# Substitutions in a minibinder against an AsnC family regulator

The target is an AsnC family transcriptional regulator from Actinomycetes, possibly a single domain of the protein.

Target sequence: MVQGYSARINPEAVGHLLSAFVAITPLDPSQPDDAPARLEHIEEVESCYSVAGEESYVLLVRVASARALEDLLQRIRTTANVRTRSTIILNTFYSDRQHIP

Starting binder sequence: SHLHLSRKEAKRDAKKIRKLAKKAKKNGDKGAQKEVQKYFNILVEVAAQSPYITFDPNALRNLMRRAVEAGDLGGVKYLLDLVLLIMFFQ

Here is the predicted structure of the unmutated complex.
């Protein structure tokens, strides 16, 4: 794990981690919408948000490589019977802000 | 503006860009840096046509510029792998 990374490339590049937002929409709207429950066991899916708009949920995913992302997207599609639209995260300037006691 | 590269052509181009980036780092060669950027920008243009994966082309081009200027060959490889993913993702 590389914390405190110096200024060569942002944190996504240091560990060769690839992050993306993955918007998902059920392929079959006649079925129960249980995508969050179906995806909960996939550890690469760090977060799942119900959103307003064209898609139903947005996931935050993190993988070790471009190949791993392709494989993960396929697993997401088949596991939750959804289509996906991905947005690659090039920089994370901050996230999960916490109060320091 | 519908550029097309086969997977074989894109992988070949990525290998050339990596070699050129190594040359640029070794020699401090600003001309080689500009050639890396020129060829990478073509790959970004092709990748921007993806209907499945969205990204900011200017941000990606700027990341390559900074990686090449810093001699960050790991960053160069990372950005090339990312562009190839975007190009050929189905």
């Amino acid at each position: 794990m590389v914390q405190g990374y110096s200024a060569r490339i942002n944190p996504e590049a240091v560990g060769h981690l690839l992050s993306a937002f993955v918007a998902i929409t059920p392929l079959d709207p006649s079925q129960p919408d249980d995508a969050p429950a179906r995806l909960e066991h996939i550890e690469e899916v760090e977060s799942c948000y119900s959103v307003a708009g064209e898609e139903s949920y947005v996931l935050l995913v993190r993988v070790a490589s471009a190949r791993a992302l392709e494989d993960l997207l396929q697993r997401i599609r088949t596991t939750a019977n959804v289509r996906t639209r991905s947005t690659i995260i090039l920089n994370t300037f901050y996230s999960d802000r916490q109060h320091i006691p | 503006s519908h550029l097309h590269l086969s997977r074989k052509e894109a992988k070949r181009d990525a290998k050339k860009i990596r070699k050129l980036a190594k040359k640029a780092k070794k020699n401090g060669d600003k001309g080689a840096q500009k050639e890396v950027q020129k060829y990478f920008n073509i790959l970004v243009e092709v990748a921007a046509q993806s209907p499945y994966i969205t990204f900011d082309p200017n941000a990606l081009r700027n990341l390559m510029r900074r990686a090449v200027e810093a001699g960050d060959l790991g960053g160069v490889k990372y950005l090339l792998d990312l562009v190839l993913l975007i190009m050929f993702f189905q």

Structures and binding changes alike are computed rather than measured, reflecting how a prediction model builds and rates each variant's interface.

## Mutant 1: D56I

The starting design is the first template. Its loop residue D56, which only grazes target L90, is replaced by isoleucine.

The mutant ranks lower and is set aside. The model cannot place it reliably on the target, so no new contacts can be assigned. Aspartate often stabilizes turns by hydrogen bonding to nearby backbone, and a hydrophobic replacement may remove such support.

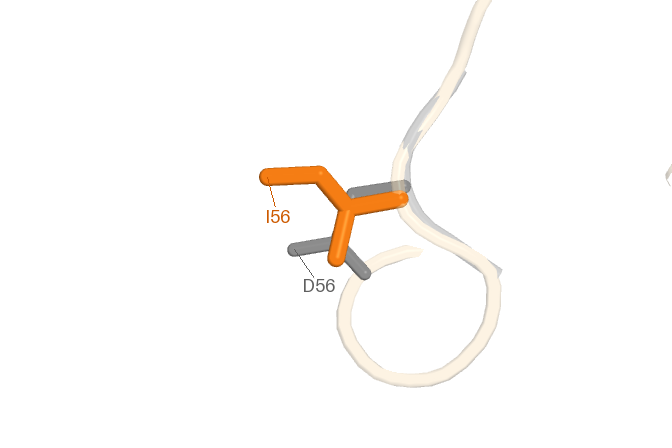
Close-up of D56I, with the old side chain gray and the new one orange; target residues, blue in these views, are here too distant to be drawn. Only one of the repeated predictions is pictured each time, with dashes for its possible hydrogen bonds; the text goes by what most predictions agree on, which may be fewer bonds.

## Mutant 2: T54S

Binder loop residue T54 forms backbone-to-backbone hydrogen bonds with S86 and I88 in a target strand and rests against target T87. Serine keeps its hydroxyl but lacks its methyl group.

The substitution is predicted to be beneficial, and T54S enters the template. Serine makes the same contacts as threonine, so these do not explain the gain. An unbranched side chain may let the loop settle more easily along the strand.

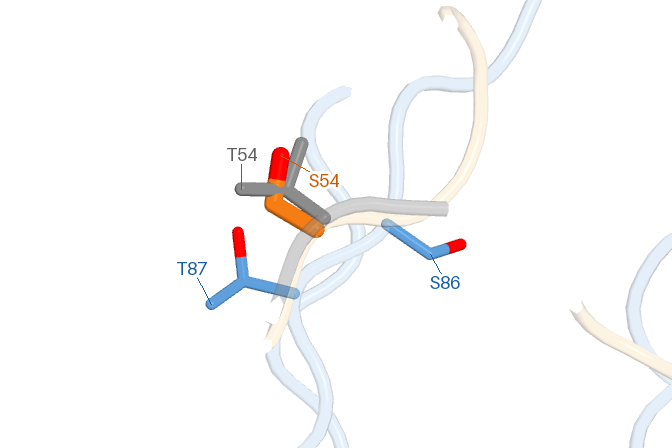
T54S beside target residues S86 and T87.

## Mutant 3: L82V

L82, in helix 4 of the binder, lies against the target strand residues L18 and I88. Valine is also hydrophobic, but shorter and branched at the β-carbon.

The calculation disfavors this mutant, and leucine stays. V82 only brushes target L18, I88, I89 and L90, and the binder shifts. Binder L63 gains contacts with target N91 and F93, as does binder Y78 with target L17, but binder Y52 and S54 lose their backbone hydrogen bonds to the strand. The new packing appears to be poor compensation for that pairing.

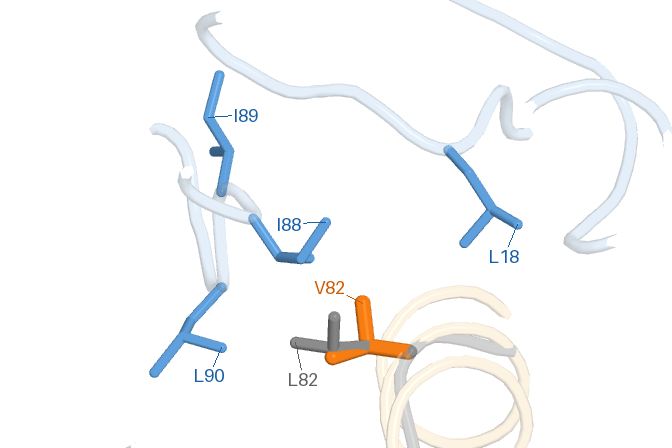
L82V with target L18, I88, I89 and L90, the old binder superimposed on the new pose.

## Mutant 4: F89Y

F89, in the binder's C-terminal loop, contacts E70, L73 and R77 on a target helix. Tyrosine adds a hydroxyl to its ring.

The change is predicted to be neutral and is not carried forward. Y89 still lies against target E70 and L73 and forms a hydrogen bond to R77, while the backbone of binder Q90 loses its own bond to that arginine. One polar interaction seems simply to replace another.

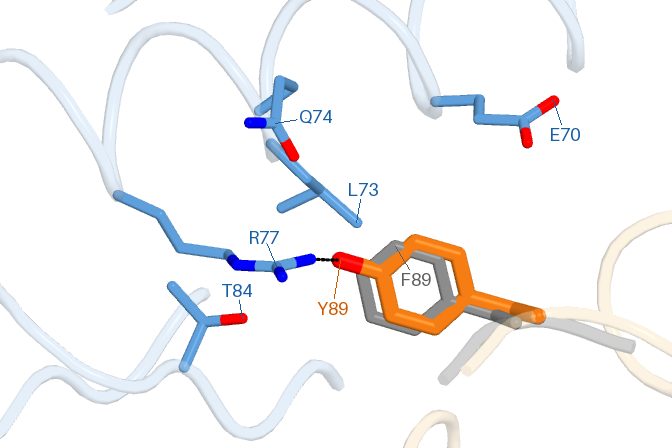
F89Y with target E70, L73, Q74, R77 and T84.

## Mutant 5: L63P

L63 extends from binder helix 3 to meet L90 in a target loop. Here it becomes proline.

This mutant is predicted to bind far worse, and the template is unchanged. No dependable model of the complex emerges. Proline lacks the amide hydrogen needed for helical hydrogen bonding, so distortion of helix 3 is a likely cause.

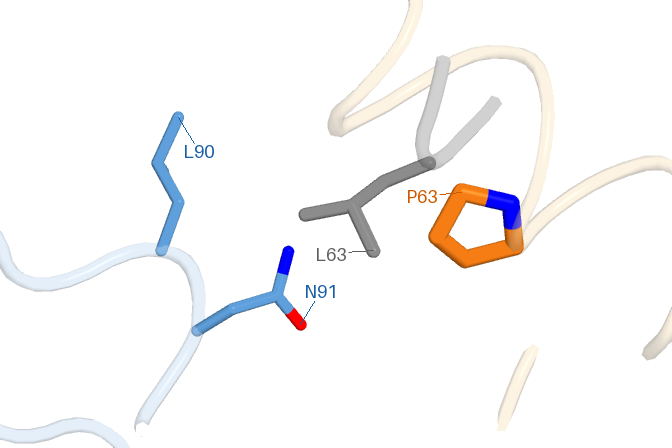
L63P near target L90 and N91.

## Mutant 6: L82I

The binder's L82, which contacts target L18 and I88 from helix 4, is exchanged for its isomer isoleucine.

The mutant ranks below the template and is dropped. Its position on the target is uncertain. Isoleucine and valine both branch close to the backbone, which suggests that this site depends on leucine's shape, or its greater ease in a helix, as well as its hydrophobicity.

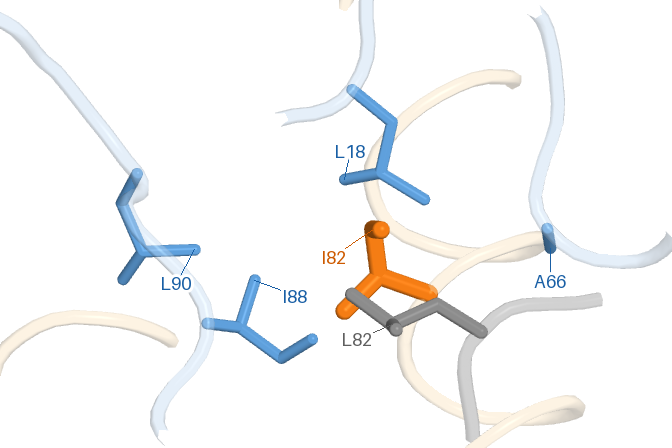
L82I among target residues L18, A66, I88 and L90.

## Mutant 7: D56P

Proline replaces D56, the binder loop residue in marginal contact with target L90.

The substitution is predicted to be strongly deleterious, so aspartate remains. The calculation finds no convincing bound arrangement. Like isoleucine, proline removes a polar side chain that may organize the loop, and its ring may also force an unsuitable backbone conformation.

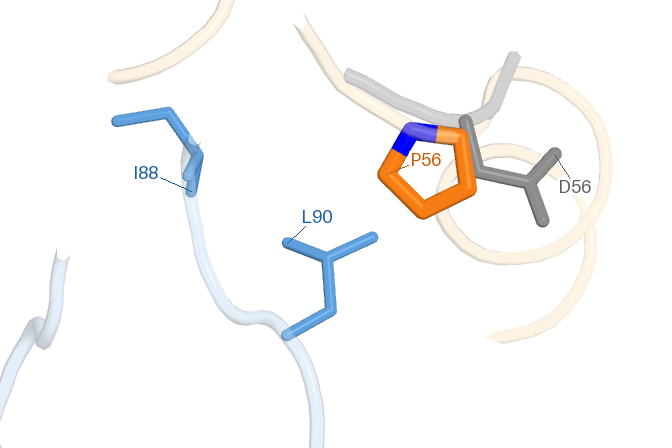
D56P with target I88 and L90.

## Mutant 8: I53T

Binder loop residue I53 sits against target S86 and I88, between the two binder residues that pair with that strand. Threonine preserves its β-branching but is smaller and more polar.

The mutant ranks far lower and is not kept. It has no well-defined binding mode. Isoleucine probably provides nonpolar cover for target I88 and shields the adjacent backbone hydrogen bonds from water, both of which threonine would do less well.

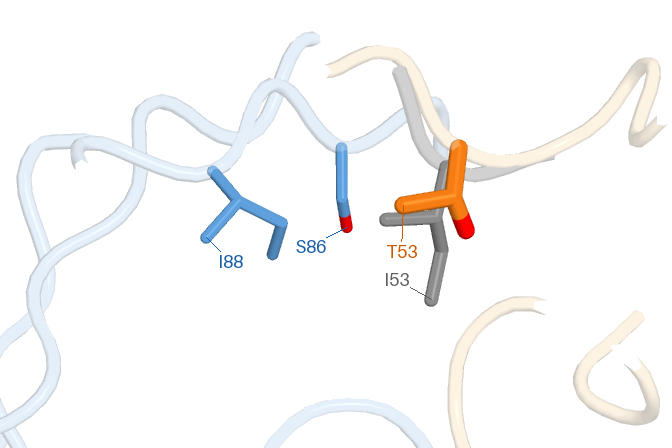
I53T alongside target S86 and I88.

## Mutant 9: F89L

The ring of binder F89, which meets E70, L73 and R77 on the target helix, gives way to the smaller, aliphatic leucine.

Predicted binding is worse, and the template keeps phenylalanine. L89 retains contact with target E70 and L73 but not R77, and the binder moves on the target. Since the tolerated tyrosine does reach R77, losing that contact is a plausible cause.

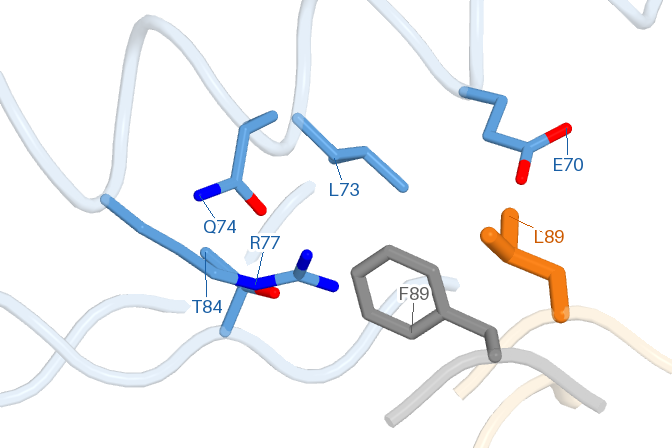
F89L with target E70, L73, Q74, R77 and T84.

## Mutant 10: S54G

In the template, loop residue S54 pairs with the backbone of target S86 and I88 and touches T87. Glycine removes its side chain altogether.

This substitution is disfavored by the calculation, and serine is retained. The backbone hydrogen bonds survive, but the contact with target T87 disappears. Glycine's flexibility may also make the loop costlier to order. Serine could thus be a compromise between a constrained threonine and a loose glycine.

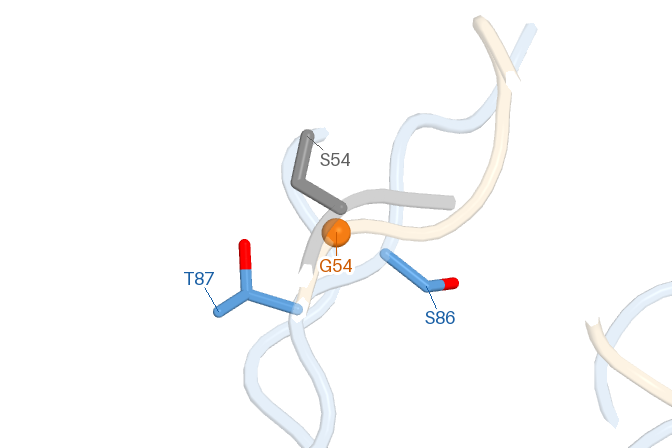
S54G next to target S86 and T87.

## Mutant 11: D72P

Binder loop residue D72 contacts target R8 and I9 in the starting design, but has no consistent partner in the current template. It is changed to proline.

The mutant ranks far below the template and is discarded. It cannot be positioned on the target with confidence. Lost contacts offer no explanation, but proline may distort the loop leading into helix 4 and so misalign that helix.

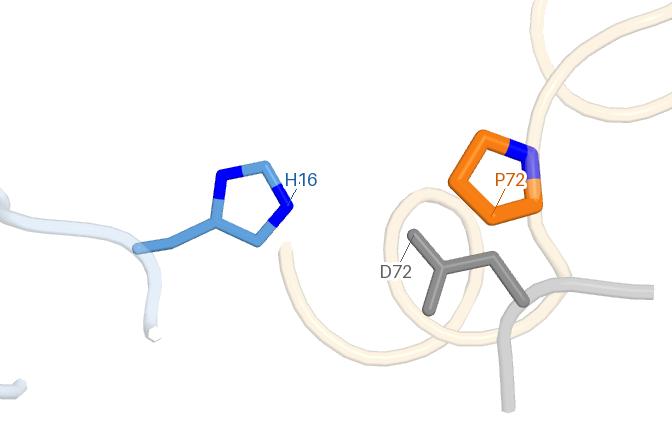
D72P and target residue H16.

## Mutant 12: L79Y

L79 belongs to binder helix 4 and makes no persistent contact with the target. Tyrosine introduces a larger, aromatic side chain with a polar tip.

The mutant is predicted to bind better and becomes the template, now carrying T54S/L79Y. Y79 has no regular target partner either, so the benefit is presumably indirect, perhaps through the way helix 4 sits against the rest of the binder.

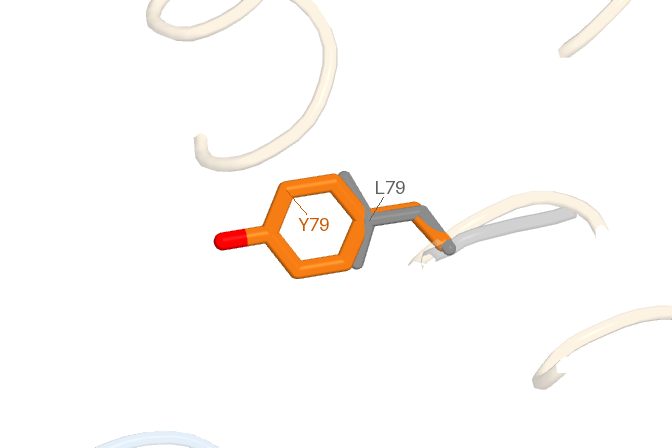
L79Y, with no target residue near enough to be shown.

## Mutant 13: F89E

Glutamate puts a negative charge at binder loop position 89, where phenylalanine rests against target E70, L73 and R77.

The ranking is essentially unchanged, and F89 stays in the template. E89 touches target L73 and forms a salt bridge with R77, but lies near the negative charge of E70. Elsewhere, binder S54 and I86 gain packing against target T87 and I88, respectively. These gains may roughly offset the repulsion and the loss of the ring. Both tolerated replacements at this position engage the target's R77.

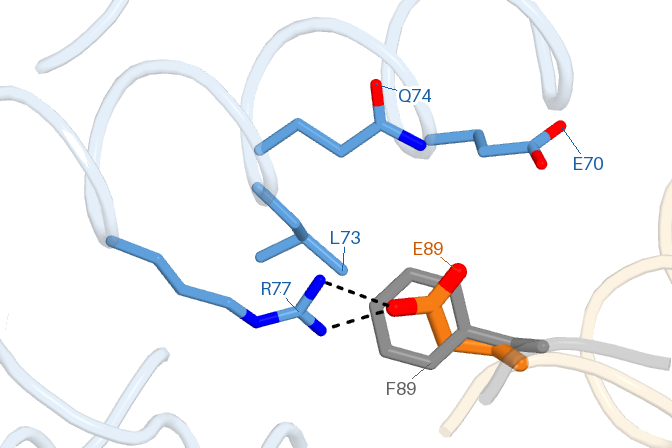
F89E facing target E70, L73, Q74 and R77.

## Mutant 14: L85K

L85, in binder helix 4, fits against A66, L69 and E70 of the target helix. It is replaced by positively charged lysine.

The calculation strongly disfavors the substitution, and leucine is kept. No reliable complex is obtained. Although lysine could in principle pair with target E70, A66 and L69 form a nonpolar patch, and burying a charge there probably costs more than a salt bridge could repay.

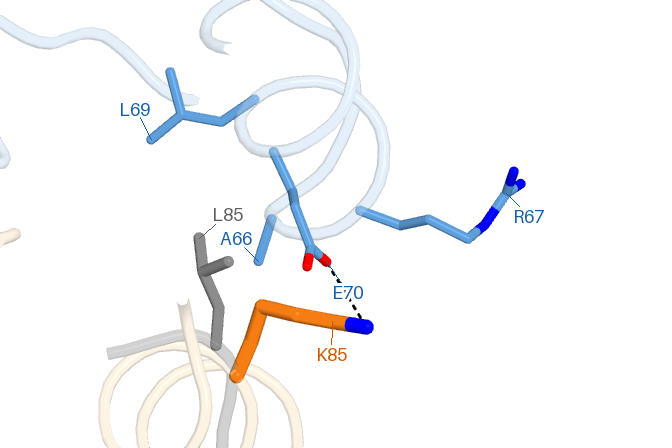
L85K with target A66, R67, L69 and E70.

## Mutant 15: Y78F

Y78, in binder helix 4, makes only glancing contact with target E12, L17 and L18. Phenylalanine retains the ring without the hydroxyl.

This mutant ranks far higher, making T54S/Y78F/L79Y the template. F78 settles against target H16 and L18, while binder F55 and A59 gain contacts with target L90. A hydroxyl is costly to bury without a hydrogen-bonding partner, so its removal may let the ring seat more closely and tighten the wider interface.

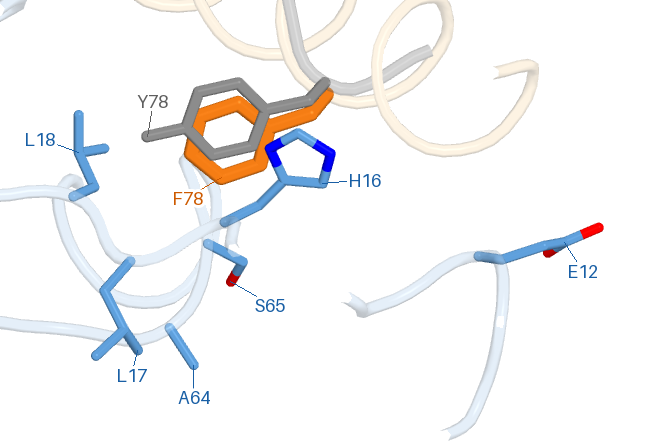
Y78F amid target E12, H16, L17, L18, A64 and S65.

## Mutant 16: I86S

I86, late in binder helix 4, lightly touches target I88. Serine makes this position small and polar.

The change is predicted to be deleterious and is not adopted. The new serine has no lasting target contact. Binder S54 gains a hydrogen bond to target T87, but binder I53 and F55 lose their packing against target S86 and L90, respectively. The isoleucine may therefore act as a support for the binder's strand-pairing loop.

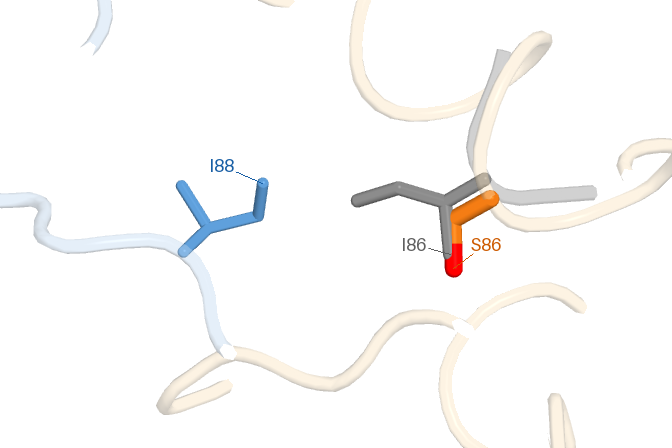
I86S near target I88.

## Mutant 17: L63N

Binder L63, which leans on target L90 from helix 3, becomes asparagine, a polar residue of roughly similar shape.

The mutant ranks about level with the template, which keeps leucine. N63 forms hydrogen bonds with the backbone of target L90 and with target N91, apparently making up for the lost hydrophobic contact. This tolerance suggests that the earlier proline penalty arises mainly from its effect on the helix.

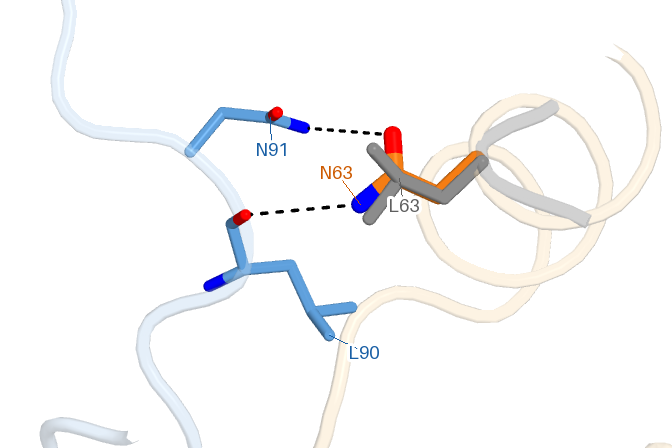
L63N beside target L90 and N91.

## The highest-ranking design

The best design in the series is T54S/Y78F/L79Y. It ranks far above the starting binder, and its interface is predicted with confidence.

Final binder sequence: SHLHLSRKEAKRDAKKIRKLAKKAKKNGDKGAQKEVQKYFNILVEVAAQSPYISFDPNALRNLMRRAVEAGDLGGVKFYLDLVLLIMFFQ

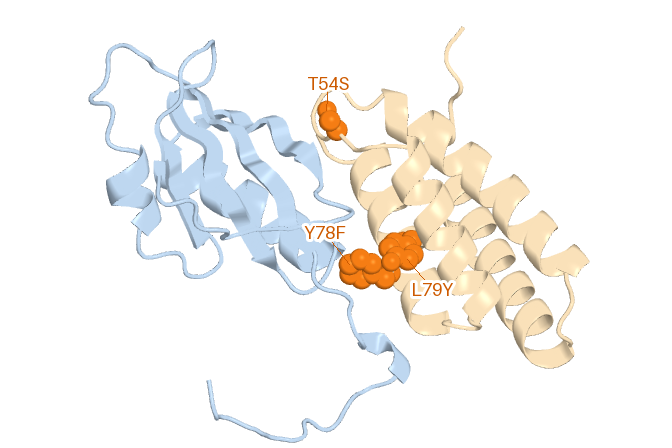
The whole final complex, with the target pale blue, the binder pale orange and the side chains that differ from the start as orange spheres.

## What the target wants from a binder

The predictions favor a binder that pairs its backbone with the target strand at S86 and I88 and surrounds that pairing with hydrophobic side chains. Binder Y52 and S54 supply the hydrogen bonds, with serine preferred to threonine or glycine at position 54. Nonpolar I53 of the binder covers the strand, and binder F55, A59, L60 and L63 gather around target L90. Position 63 also accepts a hydrogen-bonding asparagine.

Along binder helix 4, the calculation favors phenylalanine at 78 against target H16 and L18, leucine at 82 against target L18 and I88, and leucine at 85 against target A66, L69 and E70. Binder D72 and the backbone of G75 add hydrogen bonds to target H16. Binder position 89 fares best with a side chain that reaches both L73 and R77 of the target, as phenylalanine, tyrosine and glutamate do.

The predictions argue against proline at binder positions 56, 63 and 72, β-branched residues at 82, lysine at 85, and small polar residues at 53 and 86. They also favor aspartate at 56, tyrosine at 79 and isoleucine at 86, which make little or no contact with the target but may hold the binding surface in shape.